# Editing a nanobody against a Nocardia VCBS repeat-containing protein

Target, a VCBS repeat-containing protein from Nocardia: MVDPKELPAGPSAETVVAVGGWSARYARVLAIAGNGQHAFALVDTNGDGVEVDIDELFRDHDGRWLPGMSSGAGGSLVPAGHDAVCSVGYGEDWDGLRYAYGRGDRPGPGQVRVGGQRIAVTVEESGWWVWVRP

Starting nanobody: QVQLVESGGGLVQAGGSLRLSCAASGYTSSIKSMGWYRQAPGKERELVAGINKNGDRTYYADSVKGRFTISRDNAKNTVYLQMNSLKPEDTAVYYCAAIVKDGGYYLYWGQGTQVTVSS

Computed backbone of the complex, before any changes:
């Protein structure tokens, strides 16, 4: 049995593509965030920057990632005009697990206010971030 | 703890129907979404259908849409999968799953029930 502290907090991009059934050739995973048991991924499903989906995954007891029973993209938020990191959307899955996603103008750590809560995020090289409640 | 016990699996001819049941026991007030996954020999476990706590939202895999119906009876803490127009490719072990909120969100599994669809 693997010590839970040794498991990655979230799936790899390759796992996201495989679990979601996306094109290994064309799909791009823009950002991933996991909390050890649940994850959300933002996927550009055909690589053109237009069709973007948010996928939910969860880890079973074997450490394997599986598709979540629900998937939700929250509504769009109008970004506050001066923040370098901004939310594009947020929501809850069917069970109340909160998530958010958005943009940033440079890769690396940042903070953003979502629904009255300040959260810490990591902007990916894509310019996108995803967050899931720890 | 929560325990999930599946029933209703078996052998059926193609075109036939089966109804799976999954009864939850233990600390059932913390159960949220429930659903069914399946695993065929040599394949990964896949999500078949899911239903939220209130029963007003459902998910179905494309391969089963129009043929399978998920429902739940919260008074009995039971989730059902009505499987109609069964095909040989539906042959698998079907696992009941439940999301339980207990400080965090945790996935619980039943032991599985075999469904075999003969041509």
């Amino acid at each position: 049995m693997v010590d839970p502290k040794e498991l990655p907090a979230g799936p790899s991009a390759e796992t996201v593509v495989a679990v979601g059934g996306w094109s290994a050739r064309y799909a791009r995973v823009l950002a991933i965030a996991g909390n050890g048991q649940h994850a959300f991924a933002l996927v550009d499903t055909n690589g053109d920057g237009v069709e973007v989906d948010i996928d939910e995954l969860f880890r079973d007891h074997d450490g394997r990632w599986l598709p979540g029973m629900s998937s939700g993209a929250g509504g769009s938020l109008v970004p506050a005009g001066h923040d370098a990191v901004c939310s594009v959307g947020y929501g809850e899955d069917w069970d109340g697990l909160r998530y958010a996603y958005g943009r940033g103008d440079r890769p690396g750590p940042g903070q953003v206010r979502v629904g009255g809560q300040r959260i810490a995020v990591t902007v990916e090289e894509s310019g996108w971030w995803v967050w899931v409640r720890p | 703890q929560v325990q999930l016990v599946e029933s209703g699996g078996g052998l059926v001819q193609a075109g036939g129907s089966l109804r799976l049941s999954c009864a939850a026991s233990g600390y059932t007030s913390s159960i949220k979404s429930m659903g069914w996954y399946r695993q065929a020999p040599g394949k990964e476990r896949e999500l078949v259908a899911g239903i939220n706590k209130n029963g007003d939202r459902t998910y179905y895999a494309d391969s089963v849409k129009g043929r399978f119906t998920i429902s739940r009876d919260n008074a009995k803490n039971t989730v059902y999968l009505q499987m109609n127009s069964l095909k040989p490719e539906d042959t698998a072990v079907y696992y009941c799953a439940a999301i339980v909120k207990d400080g965090g969100y945790y996935l619980y599994w039943g032991q599985g029930t075999q469904v075999t669809v003969s041509s």

The site on the target combined nonpolar side chains (Phe58, Leu66, Pro67 and Met69 on strands, Trp94 in a loop) with polar ones, including Gln37, His38, Asp60 and Asp95. The nanobody met it with its framework and all three binding loops, CDR1 to CDR3. Numbering is sequential along each chain and follows no antibody scheme.

All structures and binding outcomes were computational estimates, and none was measured. Each step edited the best design so far, called the parent.

## 1. Ser33 to Phe

Ser33, in CDR1, hydrogen-bonded to target Asp95 through both backbone and side chain. With Phe there, the design was a poorer predicted binder and had no reliable pose. Losing the hydroxyl probably removed a good partner for the carboxylate.

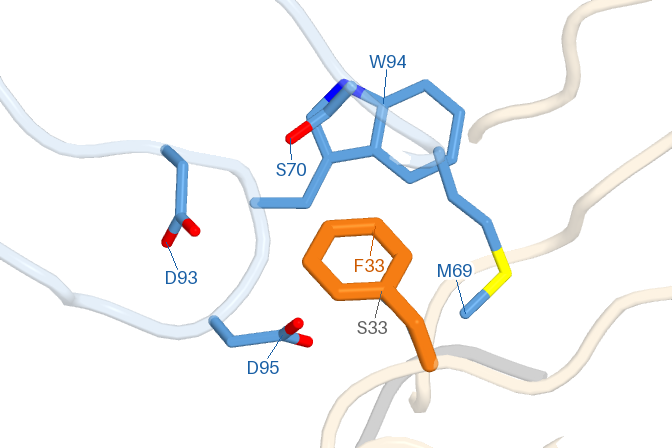
Ser33 (gray) to Phe (orange), overlaid on the parent's pose, with target residues including Trp94 and Asp95 in blue. Each close-up shows one of several predicted models, with close polar atoms joined by dashes; the text counts only contacts that most of the models share.

## 2. Tyr106 to Lys

Tyr106, in CDR3, rested against target Gln37. Lys gave a poorer predicted binder, whose placement was uncertain. A flexible, charged chain may have been a poor substitute for the ring's packing surface.

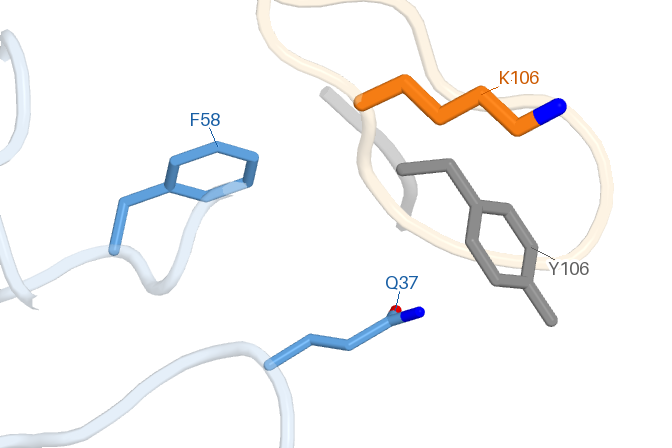
Tyr106 to Lys, with target Gln37 and Phe58.

## 3. Gly50 to Ile

Gly50, in CDR2, only grazed target Met69 and Trp94. The Ile variant was a poorer predicted binder and could not be placed with confidence. There may have been too little room for a branched side chain.

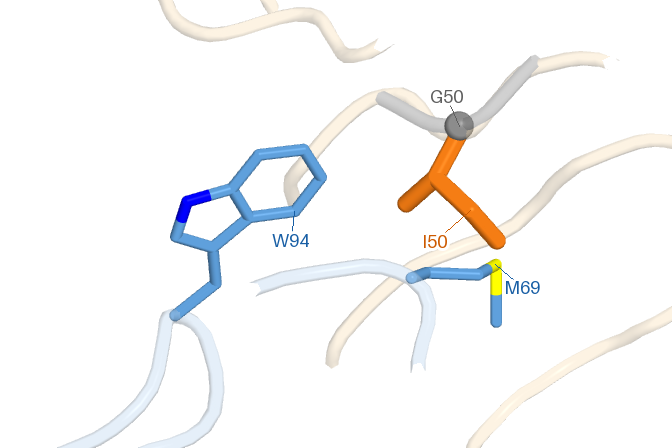
Gly50 to Ile, overlaid on the parent's pose, with target Met69 and Trp94.

## 4. Ile51 to Arg and Arg57 to Phe

In CDR2, Ile51 scarcely reached target Trp94, while Arg57 lay against it. Together the edits made a poorer predicted binder, without a dependable pose. Arg57 may have offered the indole a favorable cation, or a charge at 51 may have disturbed the nanobody's own packing.

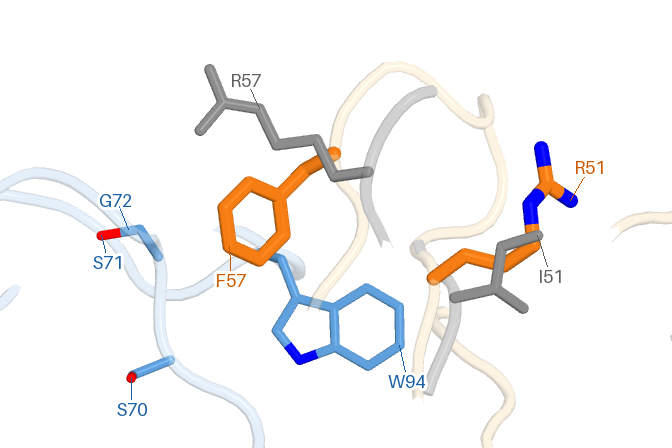
Ile51 to Arg and Arg57 to Phe, with target Ser71 and Trp94.

## 5. Ile99 to Leu

Ile99, in CDR3, touched target Met69 and Asp95. Its isomer Leu yielded a poorer predicted binder, with no trustworthy contacts to inspect. Since size and hydrophobicity hardly changed, the position of the branch probably mattered.

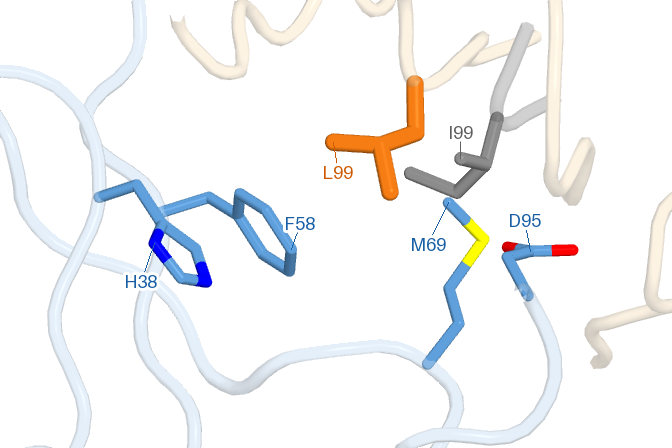
Ile99 to Leu, with target Phe58, Met69 and Asp95.

## 6. Lys32 to Tyr and Ser33 to Asn

Both CDR1 residues met target Asp95, Lys32 by packing and Ser33 by hydrogen bonds. The result was a poorer predicted binder of uncertain pose. Removing a positive charge near the aspartate or lengthening its hydrogen-bond partner could each have been responsible.

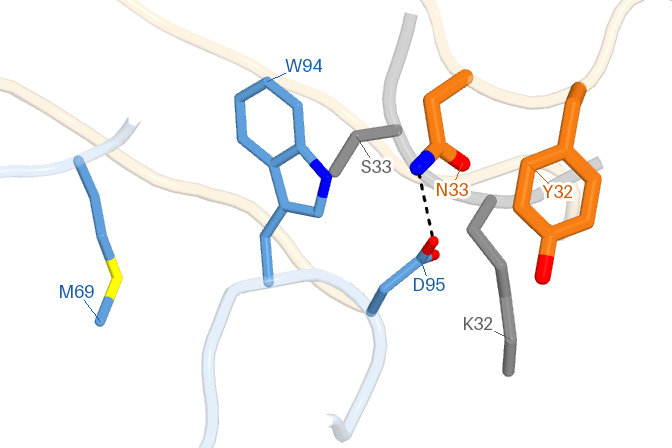
Lys32 to Tyr and Ser33 to Asn, with target Trp94 and Asp95.

## 7. Ser33 to Lys

This step exchanged the hydroxyl bonded to target Asp95 for a long, positive side chain. The variant was a poorer predicted binder, and no convincing pose emerged. An opposite charge apparently could not replace serine's compact fit.

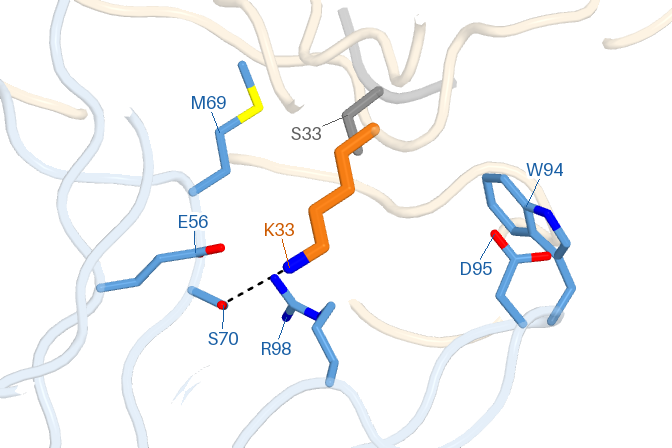
Ser33 to Lys, with target Glu56, Asp95 and Arg98.

## 8. Tyr59 to His

Tyr59, in CDR2, lay against target Trp94. His made a better predicted binder, which became the parent. It kept the Trp94 contact and added target Ser71. Elsewhere, binder Tyr105 gained a hydrogen bond to the backbone of target Leu97, although binder Lys101 approached the like-charged target Arg133. The smaller ring may have let the interface settle more favorably.

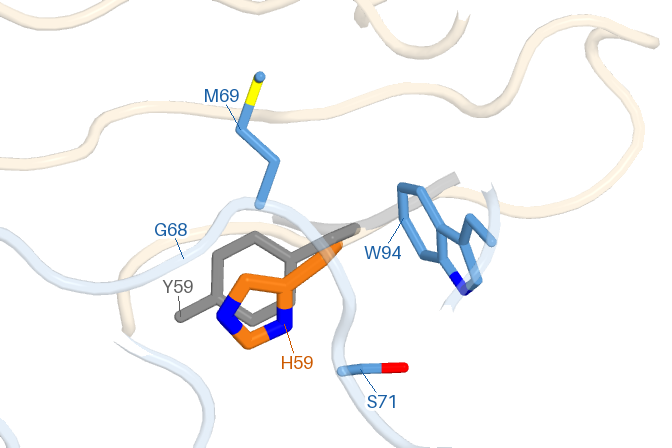
Tyr59 to His, with target Met69, Ser71 and Trp94.

## 9. Arg57 to Ala and Ile99 to Ala

In the new parent, Arg57 touched target Trp94, and Ile99 touched target Phe58, Met69 and Asp95. Shortening both left a poorer predicted binder with no reliable placement. Lost packing was the likely cause, though the two edits could not be separated.

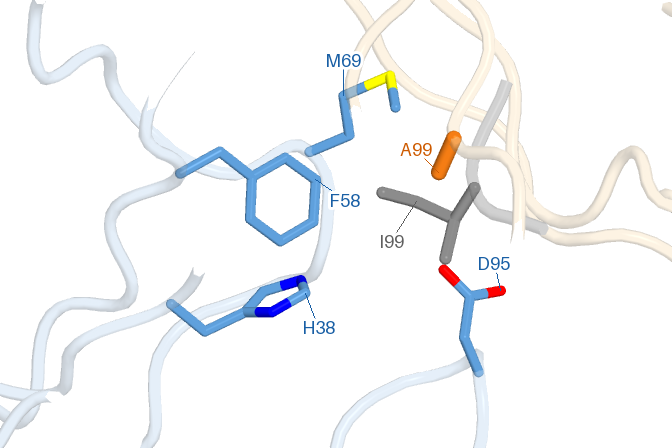
Ile99 to Ala, with target Phe58, Met69 and Asp95.

## 10. Tyr106 to Leu

Tyr106 still leaned on target Gln37. The Leu variant was a comparable predicted binder, and the parent was retained. Leu only brushed Gln37, suggesting that close packing there was dispensable. The trouble with Lys in step 2 may therefore have been its charge or flexibility.

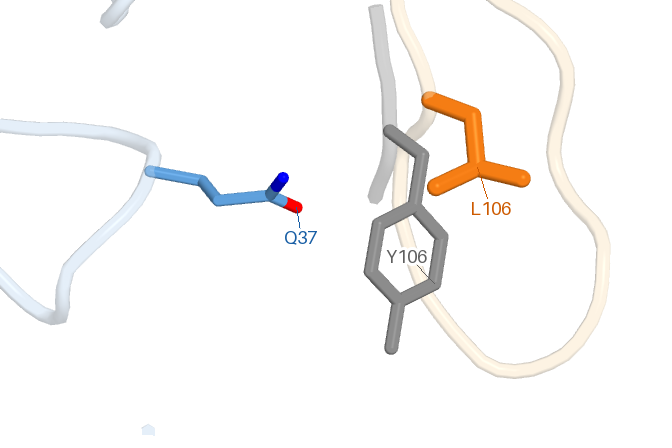
Tyr106 to Leu, with target Gln37.

## 11. Ser33 to Asn and Ile99 to Leu

Ser33 bonded to target Asp95, which Ile99 also touched, along with target Phe58 and Met69. This pair of edits produced a far poorer predicted binder, lacking a credible pose. Leu had already been unfavorable alone, and Asn may have added a mismatch at Asp95.

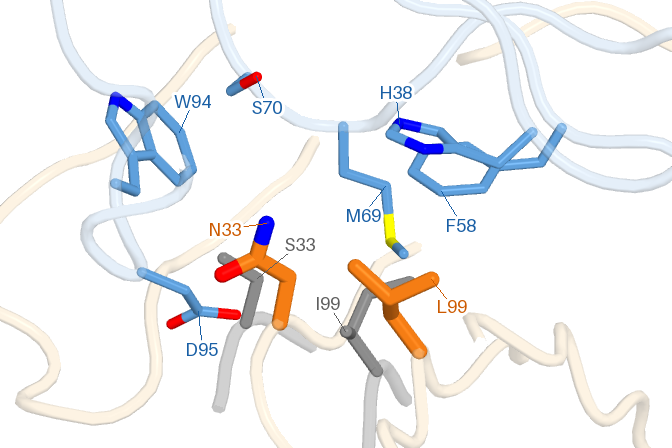
Ser33 to Asn and Ile99 to Leu, with target Phe58, Met69 and Asp95.

## 12. Gly50 to Trp

Gly50 lay just within reach of target Met69 and Trp94. With Trp, the design was a far poorer predicted binder, and its contacts could not be assigned. As with Ile, crowding seemed likely.

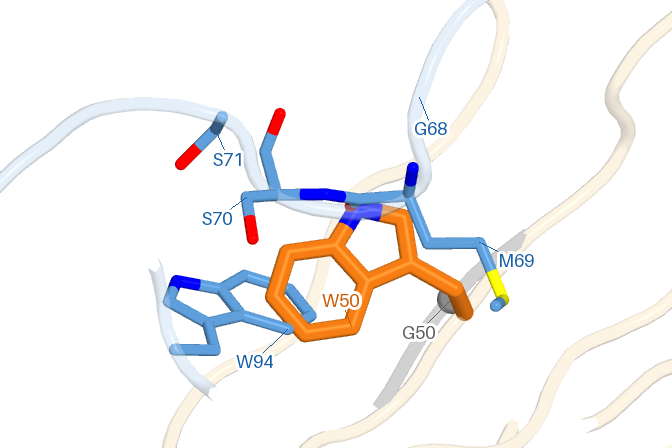
Gly50 to Trp, overlaid on the parent's pose, with target Met69 and Trp94.

## 13. Gly50 to Leu and Tyr105 to Asn

Gly50 skimmed target Met69 and Trp94. Tyr105, in CDR3, packed against target His38, Asp95 and Leu97; its backbone bonded to His38 and its hydroxyl to the target backbone from Asp95 to Leu97. A far poorer predicted binder resulted, with no secure pose. Crowding at 50 would fit earlier steps, but Asn105 may also have contributed.

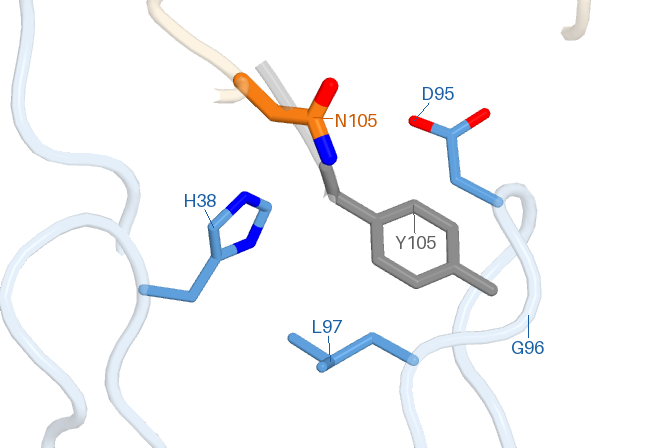
Tyr105 to Asn, with target His38, Asp95, Gly96 and Leu97.

## 14. Gly35 to Trp and Tyr105 to Glu

Gly35, in CDR1, made only glancing contact with target Met69, while Tyr105 engaged target His38 and Asp95 to Leu97. The variant was a far better predicted binder, and both edits were carried forward.

Trp35 packed against target Phe58, Met69 and Trp94. Glu105 gave up the tyrosine's side-chain contacts, but its backbone bonded to target Gln37 and His38. Binder Lys32 gained a bond to the backbone of target Asp95. Target Met69 exchanged binder Tyr37 and Leu47 for His59, and the salt bridge from binder Glu44 to target Arg64 disappeared. Filling a nonpolar gap with the indole plausibly outweighed the losses, but neither edit was tried alone.

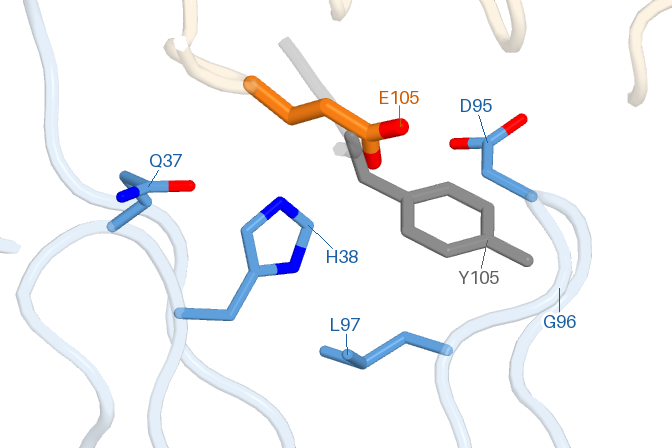
Tyr105 to Glu, with target Gln37, His38, Asp95 and Leu97.

## 15. Ser33 to Arg and Tyr106 to Gln

Ser33 retained its bonds to target Asp95, and Tyr106 now touched target Gln37 and Arg59. Editing both gave a far poorer predicted binder with an unresolved pose. Arg was probably too long for position 33, although a cost from Gln could not be excluded.

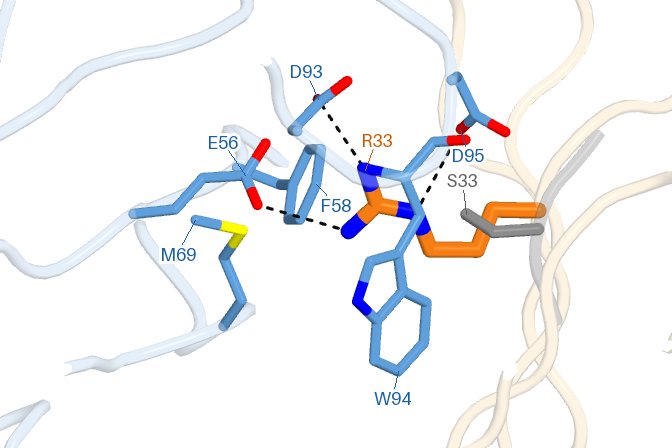
Ser33 to Arg, with target Glu56, Trp94 and Asp95.

## 16. His59 to Ile and Tyr108 to Phe

His59 lay against target Met69 and Trp94, while Tyr108, in CDR3, hardly met target His61. The design was a far poorer predicted binder. Phe108 packed against His61, but Ile59 kept only Trp94, and binder Leu47 lost target Gly68. Looser packing around Met69 may have cost more than the new contact supplied.

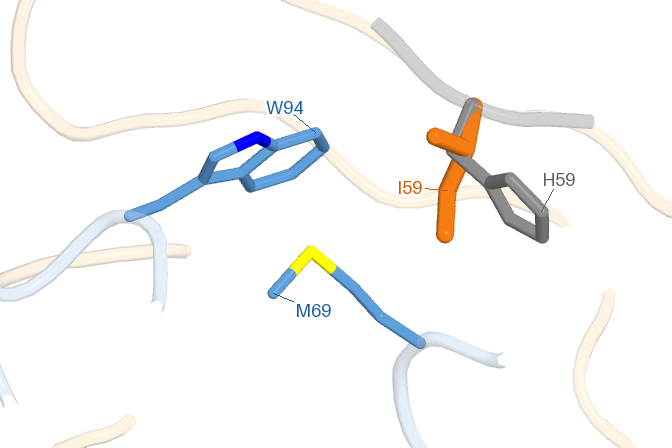
His59 to Ile, with target Met69 and Trp94.

## 17. Lys32 to Arg and Leu107 to Ser

Lys32 touched target Asp95 and bonded to its backbone. Leu107, in CDR3, covered target Phe58, Asp60 and Leu66 and shared a backbone hydrogen bond with target Arg59. These edits made a far poorer predicted binder.

Arg32 kept the packing without the bond. Ser107 bonded to the Arg59 backbone but lost leucine's packing. Bonds from binder Trp109 to target Asp60 and from binder Glu105 to target His38 also vanished, and Glu105 neared the like-charged target Asp93. Both lost nonpolar cover and lost hydrogen bonds probably contributed.

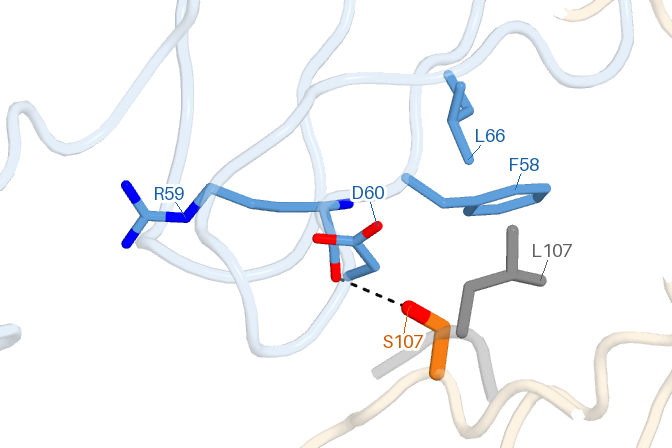
Leu107 to Ser, with target Phe58, Arg59, Asp60 and Leu66.

## 18. Arg57 to Trp and Leu107 to Met

Arg57 rested on target Trp94, and Leu107 on target Phe58, Asp60 and Leu66. The outcome was a far poorer predicted binder, with no dependable contacts to explain it. Either arginine's charge or leucine's branched shape may have been missed.

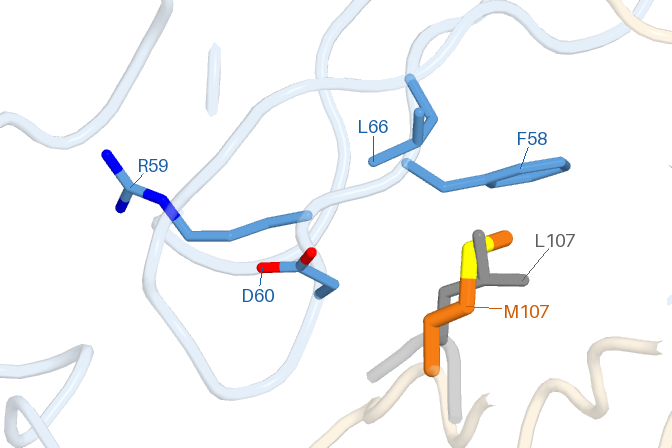
Leu107 to Met, overlaid on the parent's pose, with target Phe58, Asp60 and Leu66.

## The resulting design and the target's preferences

The best design, from step 14, carried Gly35 to Trp, Tyr59 to His and Tyr105 to Glu. It was a far better predicted binder than the start, with an interface modelled at moderate confidence.

Final nanobody: QVQLVESGGGLVQAGGSLRLSCAASGYTSSIKSMWWYRQAPGKERELVAGINKNGDRTHYADSVKGRFTISRDNAKNTVYLQMNSLKPEDTAVYYCAAIVKDGGEYLYWGQGTQVTVSS

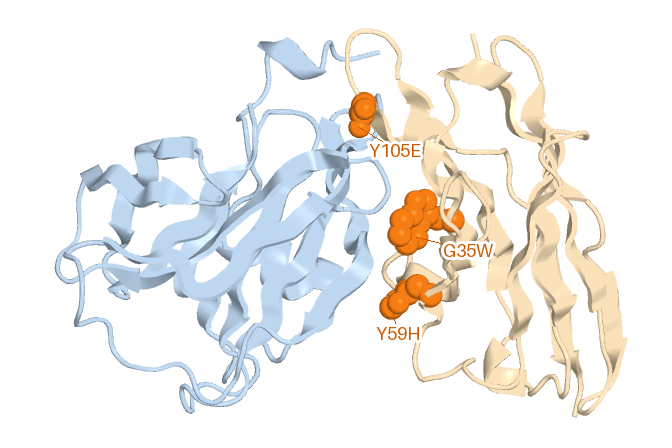
The final complex, with the target pale blue, the binder pale orange and the side chains that differ from the start as orange spheres.

The predictions favored covering target Phe58, Met69 and Trp94 with well-fitted binder side chains: a large aromatic at 35 (tested only with Glu105), His at 59, Ile at 99 and probably Arg at 57. Binder Leu107 and the unedited framework residues Tyr37 and Trp109 extended that cover over target Leu66. Target Asp95 was best served by the binder's small Ser33, with Lys32 alongside, while the binder backbone at 105 and 107 bonded to target Gln37, His38 and Arg59.

The predictions disfavored every design that enlarged binder Ser33 or Gly50, or replaced Arg57, Ile99 or Leu107, although 57 and 107 were changed only in paired edits. Position 106 accepted Leu but fared worse with Lys. Added bulk appeared to suit this target only where there was room for it.